Engineer: The target is the C-terminal domain-containing protein of a bacterial TetR/AcrR family transcriptional regulator.

Target sequence: SGDDWCRRARHRCADLHAAVTAYPDGADLVMSMWAFGMGAQAPFVELRDLLIEAGLSAEVAPTAARALLHFVYGHAYDEQSHEHAARSGITPGERAPTDFDTGLDIVLTGISTLPGLAGG

Starting VH and VL, each numbered sequentially: VH: QVQLVESGGGVVQPGRSLRLSCAASGFTFSNYGMHWVRQAPGKGLEWVALIKKDADLKYYSDSVKGRFTISRDNSKNTLYLQLKSLRPDDTAVYYCVGERYLGSSYLLEHWGQGTLVTVSS VL: DIQMTQSPSSLSASIGDRVTITCRASRHIFFLVNWYQHKPGRAPKLLIYEADYLQAGVPSRFSGSGSGTDFTFTISSLQPEDFATYYCQQLFLSPSAFGGGTKVDIK

In silico complex, binder last:
């Protein structure tokens, strides 16, 4: 269907989030490996390619895939940083709670409006 | 075997309060989002509230916002719904529902038997 | 808030009939619709998730389709145990919403 790309992207992002947060400092490790250019390319390539397959231009698809990954990793990092502070006896600064699934769907909704995917 | 058992329903006068409880077993309660869903006599299902596994993330239908409070105690595997300022149109069977995450979606798969709240003048 | 408009509100059918129920969302919700069966005195039962995936243990005569705003639920050959009320539910954004229900009665 016109929304199959969204189901696939959503599934991949949810799985990635679960995999990264399965370890206490998994998000920090992934973010550090990115900073040094050492991270695996598979999640980026998979998301980019499914967006192109769904009709998004090759010029825009890499940026859309990065938007998804930045959200996933950034959210996981924020979650784990809050937990780490609590474990260490540091009172975390007050911040509004964030809903991973709502955030992911906001990003996906934005992507769905781009030329090639619009209306689908 | 997954079980959800609601309690705390009863007959109350308008303006009064009740607290509903839902005892959960057979799954890792702290990993699940939890919902309350109600059905008024002769009416369809109405979604009422959700608390995510992060207990600070709470959502309410407009019909109950400001009057009902959802909460959870993961150490007791128990979900709560505090009903305040009750009205006759809050009369319903209230269901406790477990939200299972599968792939990329949420399934309201596990339902309790319901507890009846009757608000009578 | 996202409204789910379900139709028809009731229908009468005979064993063996094909039954079709529809839901329309007030905005695009992609594929995020579940379908439930509810019989008096029992808890609702999930049948279909993500618009078209069959829940484990649910007979293959039940199916779902659609995406975006228009969703369809079908019973291909109605059985005696299928007389019940059926509901759609959107799970795209909170607050969630159920459709108004479709009561399927014996003719």
């Amino acid at each position: 269907s016109g929304d199959d790309w969204c189901r696939r992207a959503r599934h991949r992002c949810a799985d990635l989030h679960a995999a990264v947060t399965a370890y206490p400092d998994g998000a920090d490790l992934v973010m550090s490996m990115w900073a040094f250019g050492m991270g695996a390319q598979a999640p980026f390539v998979e998301l980019r390619d499914l967006l192109i397959e769904a009709g998004l231009s090759a010029e825009v698809a890499p940026t859309a895939a990065r938007a998804l990954l930045h959200f996933v990793y950034g959210h996981a990092y924020d979650e784990q940083s809050h937990e780490h502070a609590a474990r260490s006896g540091i009172t975390p600064g007050e911040r509004a709670p964030t809903d991973f699934d709502t955030g992911l769907d906001i990003v996906l909704t934005g992507i769905s409006t781009l030329p090639g995917l619009a209306g689908g | 075997q997954v079980q959800l058992v609601e309690s705390g329903g009863g007959v109350v006068q308008p303006g009064r309060s009740l607290r509903l409880s839902c005892a959960a077993s057979g799954f890792t309660f702290s990993n699940y989002g939890m919902h309350w869903v109600r059905q008024a006599p002769g009416k369809g299902l109405e979604w009422v509230a959700l608390i995510k596994k992060d207990a600070d993330l709470k959502y309410y239908s407009d019909s109950v916002k400001g009057r009902f409070t959802i909460s959870r105690d993961n150490s007791k595997n128990t979900l709560y719904l505090q009903l305040k300022s009750l009205r006759p149109d809050d009369t319903a069977v209230y269901y406790c529902v477990g939200e299972r995450y599968l792939g990329s979606s949420y399934l309201l798969e596990h339902w309790g038997q319901g507890t009846l709240v009757t608000v009578s003048s | 808030d996202i409204q789910m408009t379900q139709s028809p509100s009731s229908l009468s059918a005979s064993i063996g009939d094909r039954v079709t129920i529809t839901c329309r969302a007030s905005r695009h919700i992609f594929f995020l619709v579940n379908w439930y069966q509810h019989k008096p005195g029992r808890a609702p039962k999930l049948l279909i998730y993500e618009a078209d995936y069959l829940q484990a243990g649910v007979p293959s005569r039940f199916s779902g389709s659609g995406s975006g705003t228009d969703f369809t639920f079908t019973i291909s050959s109605l059985q005696p145990e299928d007389f019940a009320t059926y509901y759609c539910q959107q799970l795209f954004l909170s607050p969630s919403a159920f459709g108004g229900g479709t009561k399927v009665d014996i003719k």

Analyst: All the complexes here are computer models, and the binding outcomes are predicted from them, not measured.

Engineer: What does tyrosine in place of VH Asp56 do?

Analyst: It is predicted to leave binding about the same. Aspartate in this CDR-H2 position rests against the target's Pro97, and so does tyrosine. That loop contact seems not to need a charge. The starting design stays as the template.

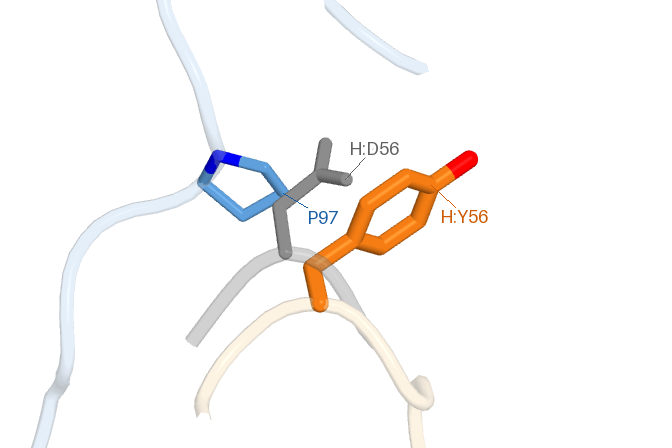
Tyrosine in place of VH Asp56 beside target Pro97, with the old side chain gray, the new one orange and the target blue. Here and below, any dashes link polar atoms that lie close in one sampled model; some don't hold up in repeat predictions, and the text doesn't count them.

Engineer: And tryptophan in place of VL Phe31?

Analyst: That is predicted to weaken binding greatly. The CDR-L1 phenylalanine lies against Cys6 and Arg7 on a target helix, while the variant has no reliable placement. The larger ring may not fit there.

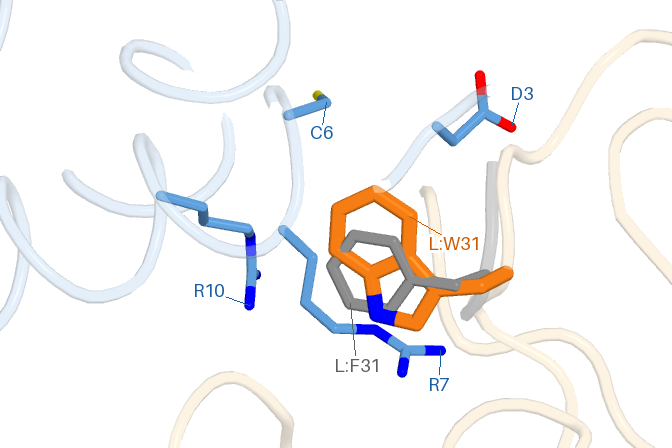
Tryptophan in place of VL Phe31, with target Asp3, Cys6, Arg7 and Arg10.

Engineer: What about tryptophan in place of VL Phe92?

Analyst: It is predicted to be harmless, with no real gain. Both rings sit against target Asp105, so this CDR-L3 site appears to have room for extra bulk. The template keeps phenylalanine.

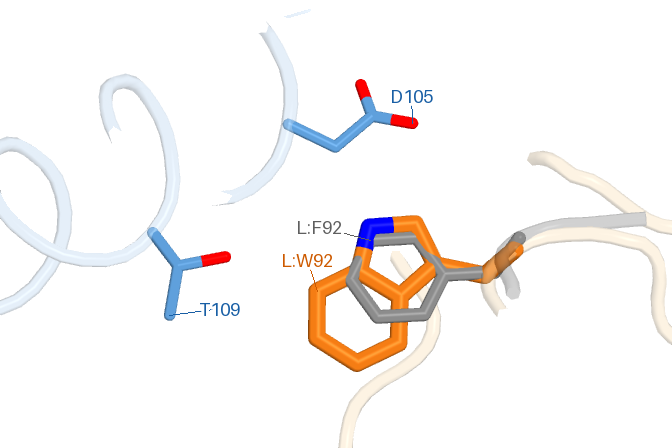
Tryptophan in place of VL Phe92, with target Asp105 and Thr109.

Engineer: How does histidine in place of VH Lys52 fare?

Analyst: It scores far below the template. The CDR-H2 lysine forms a salt bridge with target Asp101, and with histidine the complex cannot be modelled with confidence. Shorter and mostly uncharged, histidine probably cannot replace that pairing.

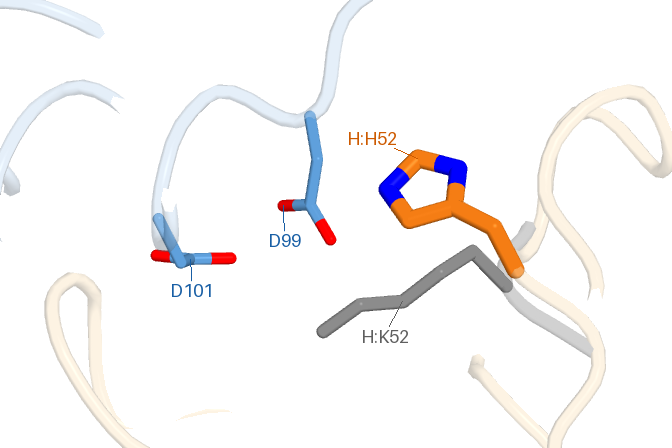
Histidine in place of VH Lys52, laid onto the template's pose, with target Asp99 and Asp101.

Engineer: Suppose VL takes alanine in place of Leu32, phenylalanine in place of Tyr53 and tyrosine in place of Phe92.

Analyst: The combination is predicted to be very harmful. The original residues touch target Arg10, Arg7 and Asp105, respectively, and the variant finds no dependable binding arrangement. Alanine removes nonpolar surface, while the other mutations remove or add a hydroxyl. Their effects cannot be separated.

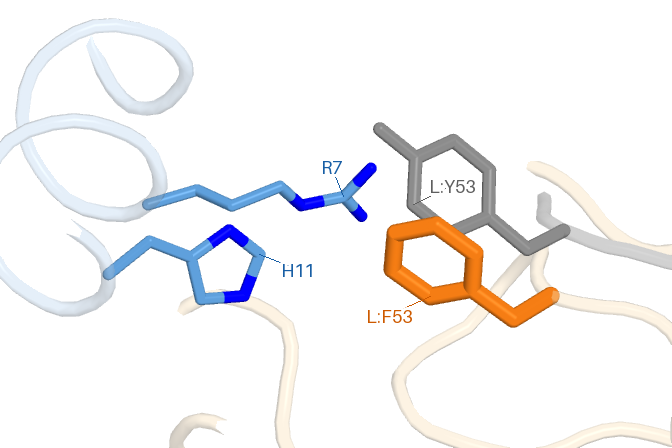
Phenylalanine in place of VL Tyr53, with target Arg7 and His11.

Engineer: What if VH has serine in place of Asp56, isoleucine in place of Arg100 and lysine in place of Gly103?

Analyst: This variant is predicted to bind more tightly and becomes the template. Serine keeps the contact with target Pro97. In CDR-H3, neither arginine nor isoleucine touches the target steadily, and nor does the lysine, where glycine grazed His11, Ala14 and Asp15.

The differences lie nearby. VH Tyr101 and Ser104 gain hydrogen bonds to target Asp15, while Ser104 loses contact with target Arg10. VH Glu99 also comes close to target Asp101, an unfavorable pairing of like charges. The loop may be settling differently, but no single mutation can be credited.

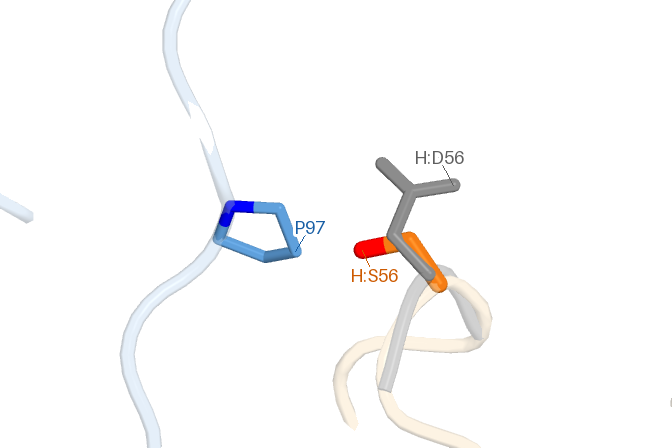
Serine in place of VH Asp56, with target Pro97.

Engineer: What comes of arginine in place of VH Tyr59, alanine in place of VH Ser104 and aspartate in place of VL Phe31?

Analyst: Binding is predicted to weaken sharply, and the models give no trustworthy complex. In the template, Tyr59 hydrogen-bonds to target Asp99, Ser104 touches His11 and hydrogen-bonds to Asp15, and Phe31 covers Cys6, Arg7 and Arg10. Losing either hydroxyl or trading the ring for a charge could each contribute.

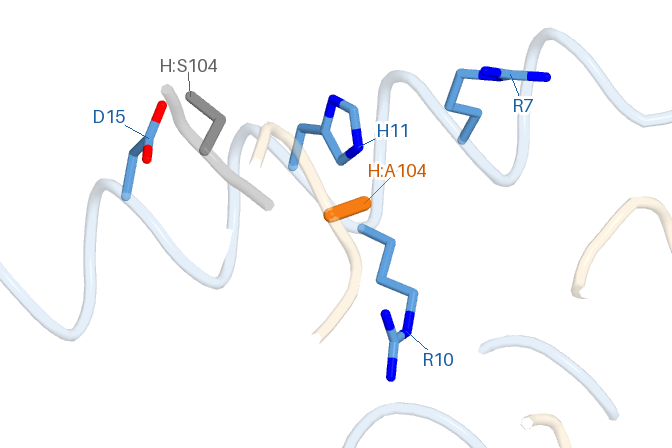
Alanine in place of VH Ser104, laid onto the template's pose, with target Arg7, Arg10, His11 and Asp15.

Engineer: And tryptophan in place of VL Phe31 on this template?

Analyst: It again scores far below the template, with no convincing placement. Phenylalanine here nestles against target Cys6, Arg7 and Arg10. The same result in both backgrounds suggests a close fit that aromatic character alone cannot satisfy.

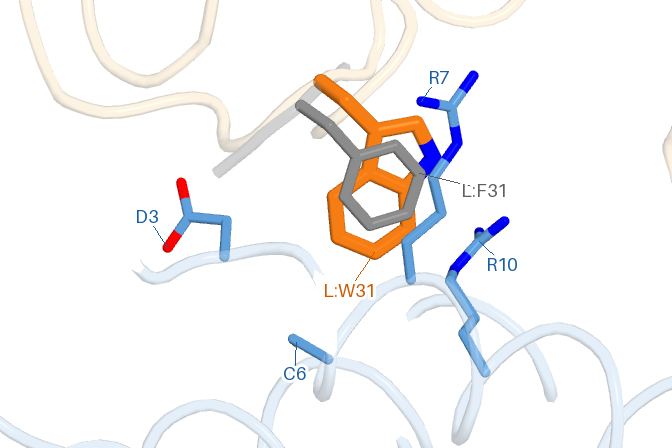
Tryptophan in place of VL Phe31 in the updated template, with target Asp3, Cys6, Arg7 and Arg10.

Engineer: Next door, what does valine in place of VL Phe30 do?

Analyst: The variant is predicted to bind much more weakly. Phenylalanine spans target Asp3, Cys6 and Ser112, which lie far apart in sequence. With valine the binding arrangement is uncertain. It is hydrophobic too, but probably too short to bridge them.

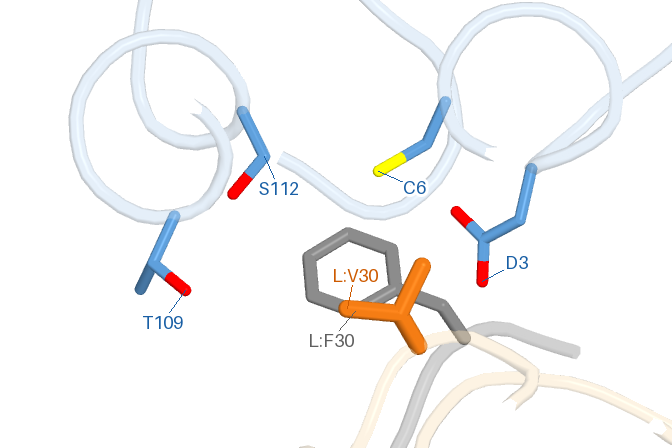
Valine in place of VL Phe30, with target Asp3, Cys6, Thr109 and Ser112.

Engineer: How about aspartate in place of VL Glu50?

Analyst: That is predicted to be very harmful. This CDR-L2 glutamate makes a salt bridge and a backbone hydrogen bond with target Arg7, and both touches and hydrogen-bonds to His11. The variant has no well-defined complex. Aspartate keeps the charge but is one carbon shorter, so reach likely matters.

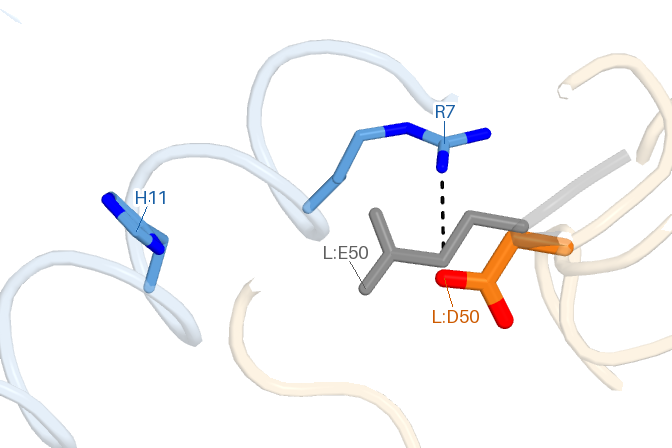
Aspartate in place of VL Glu50, with target Arg7 and His11.

Engineer: What happens with threonine in place of VH Tyr32?

Analyst: It is predicted to strengthen binding, and the template takes it on. Neither residue at this CDR-H1 position has a lasting target contact, but CDR-H3 changes. VH Lys103 now rests on target His11, and VH Ser104 hydrogen-bonds to Arg10, including through backbone. The hydrogen bonds to target Asp15 disappear, as does the close approach of VH Glu99 to target Asp101. The smaller side chain may let the loop settle more comfortably.

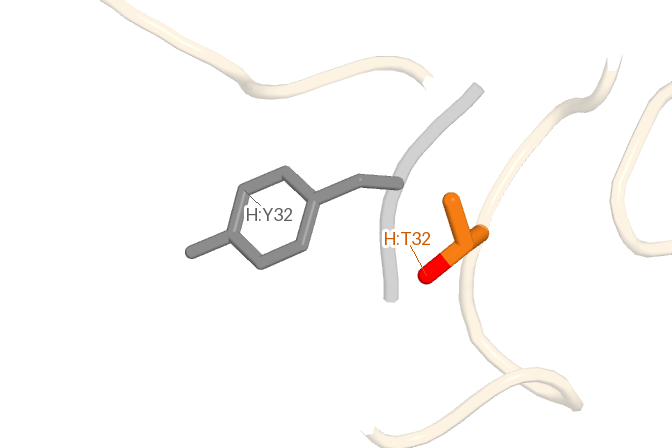
Threonine in place of VH Tyr32, with no target residue close enough to draw.

Engineer: And lysine in place of VH Tyr101?

Analyst: Predicted binding is essentially unchanged. Either side chain only brushes target Ala14, which probably leaves little for a ring or a charge to contribute. Tyrosine stays.

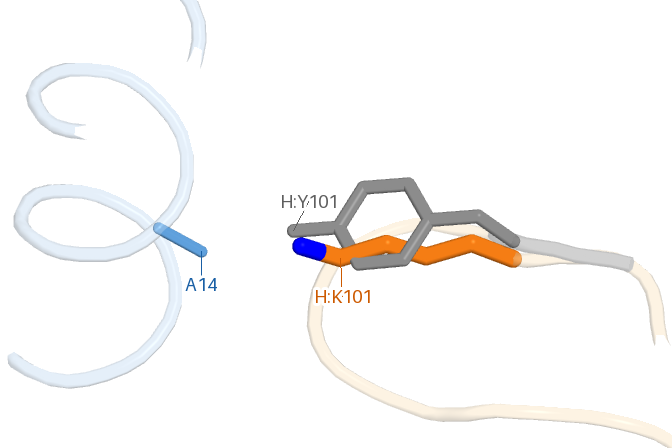
Lysine in place of VH Tyr101, with target Ala14.

Engineer: What about valine in place of VL Phe92?

Analyst: It scores far below the template. The ring lies against target Asp105, which valine scarcely reaches, and a new contact between VL Phe30 and target Thr109 does not compensate. Since tryptophan is tolerated, the site seems to need a large side chain.

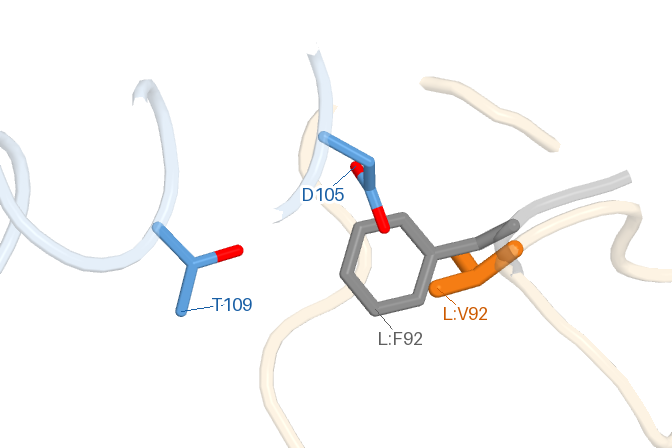
Valine in place of VL Phe92, with target Asp105 and Thr109.

Engineer: How does isoleucine in place of VL Pro95 turn out?

Analyst: It is predicted to be helpful and joins the template. Neither residue holds a contact with the target, but their CDR-L3 neighbors change. VL Leu93 gives up touching target Thr102 and gains a backbone hydrogen bond to Asp105, while VL Ser94 gains hydrogen bonds to target Asp99 and Thr102. Proline restricts the backbone, so replacing it plausibly lets the loop turn toward these partners.

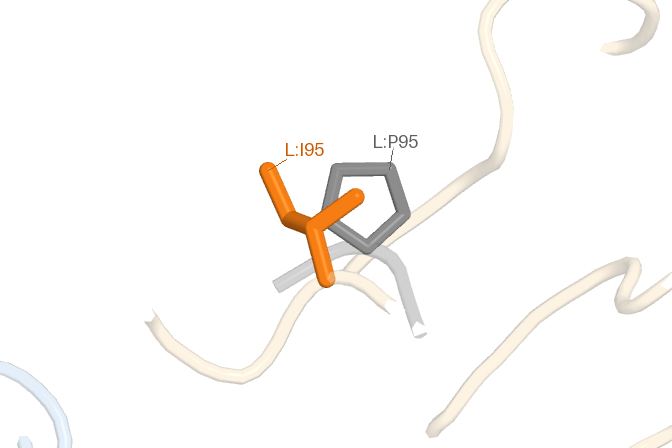
Isoleucine in place of VL Pro95, with no target residue close enough to draw.

Engineer: What does asparagine in place of VH Asp54 do?

Analyst: It scores about level with the template and is not kept. Aspartate in this CDR-H2 position only skims target Pro97, and asparagine makes no steady contact, so the charge appears dispensable.

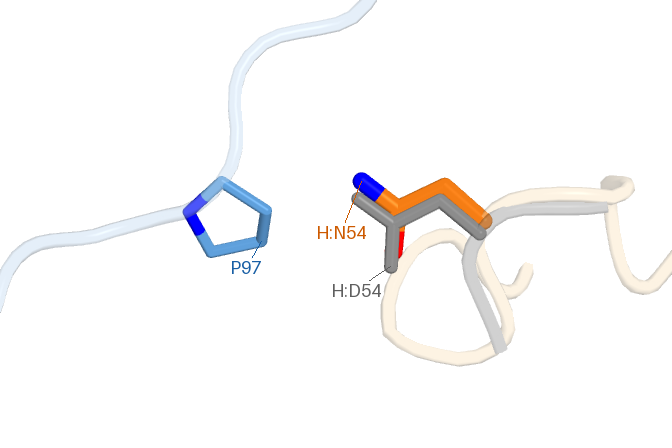
Asparagine in place of VH Asp54, with target Pro97.

Engineer: And asparagine in place of VH Asp54 together with histidine in place of VL Gln55 and glycine in place of VL Leu91?

Analyst: The set is predicted to be harmless, but no improvement, so the template stands. Faint contacts of Asp54 with target Pro97 and Leu91 with target Asp105 vanish, and VL position 55 has no steady contact either way. VH Ser105 gains a hydrogen bond to target Arg10, without an evident net benefit.

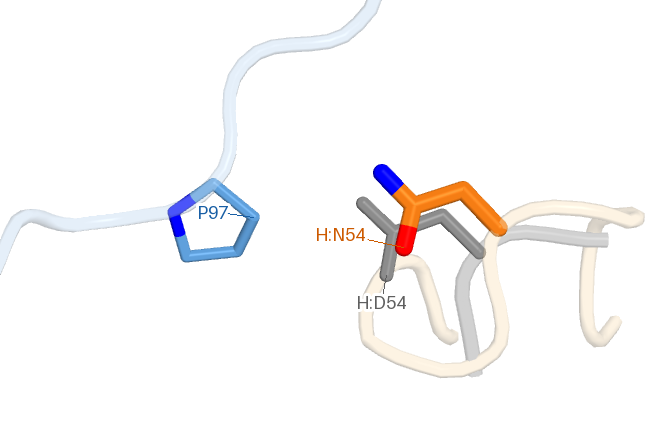
Asparagine in place of VH Asp54 in the combined variant, with target Pro97.

Engineer: Which design is best overall?

Analyst: The one carrying VH Thr32, Ser56, Ile100 and Lys103 with VL Ile95. It is predicted to bind far more tightly than the start, though its modelled interface is only moderately confident.

Its sequence is: VH: QVQLVESGGGVVQPGRSLRLSCAASGFTFSNTGMHWVRQAPGKGLEWVALIKKDASLKYYSDSVKGRFTISRDNSKNTLYLQLKSLRPDDTAVYYCVGEIYLKSSYLLEHWGQGTLVTVSS VL: DIQMTQSPSSLSASIGDRVTITCRASRHIFFLVNWYQHKPGRAPKLLIYEADYLQAGVPSRFSGSGSGTDFTFTISSLQPEDFATYYCQQLFLSISAFGGGTKVDIK

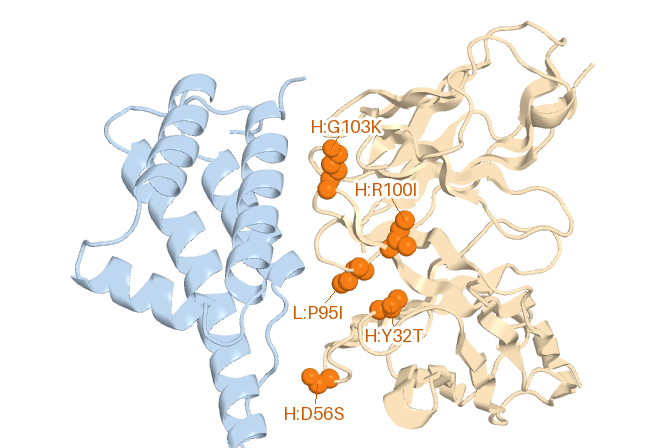
The whole final complex, with the target pale blue, the binder pale orange and the side chains that differ from the start as orange spheres.

Engineer: So what does this target want from a binder?

Analyst: Around the target's Cys6 to His11 helix, the predictions favor phenylalanines at VL 30 and 31 and the reach of glutamate at VL 50. VL Asp52 pairs with target Arg7 and VH Ser104 hydrogen-bonds to Arg10, though neither is tested alone.

On the acidic stretch, they favor lysine at VH 52, which ends up pairing with target Asp99 and Asp101, and phenylalanine or tryptophan at VL 92 against Asp105. VH Tyr59 and VL Ser94 supply hydrogen bonds to target Asp99. Behind the interface, they favor threonine at VH 32 and isoleucine at VL 95, probably for their effect on loop shape, while VH 54, 56 and 101 tolerate the changes tried.

They argue against shrinking VL Phe30, Glu50 or Phe92, enlarging VL Phe31, or giving up the long, positive side chain of VH Lys52.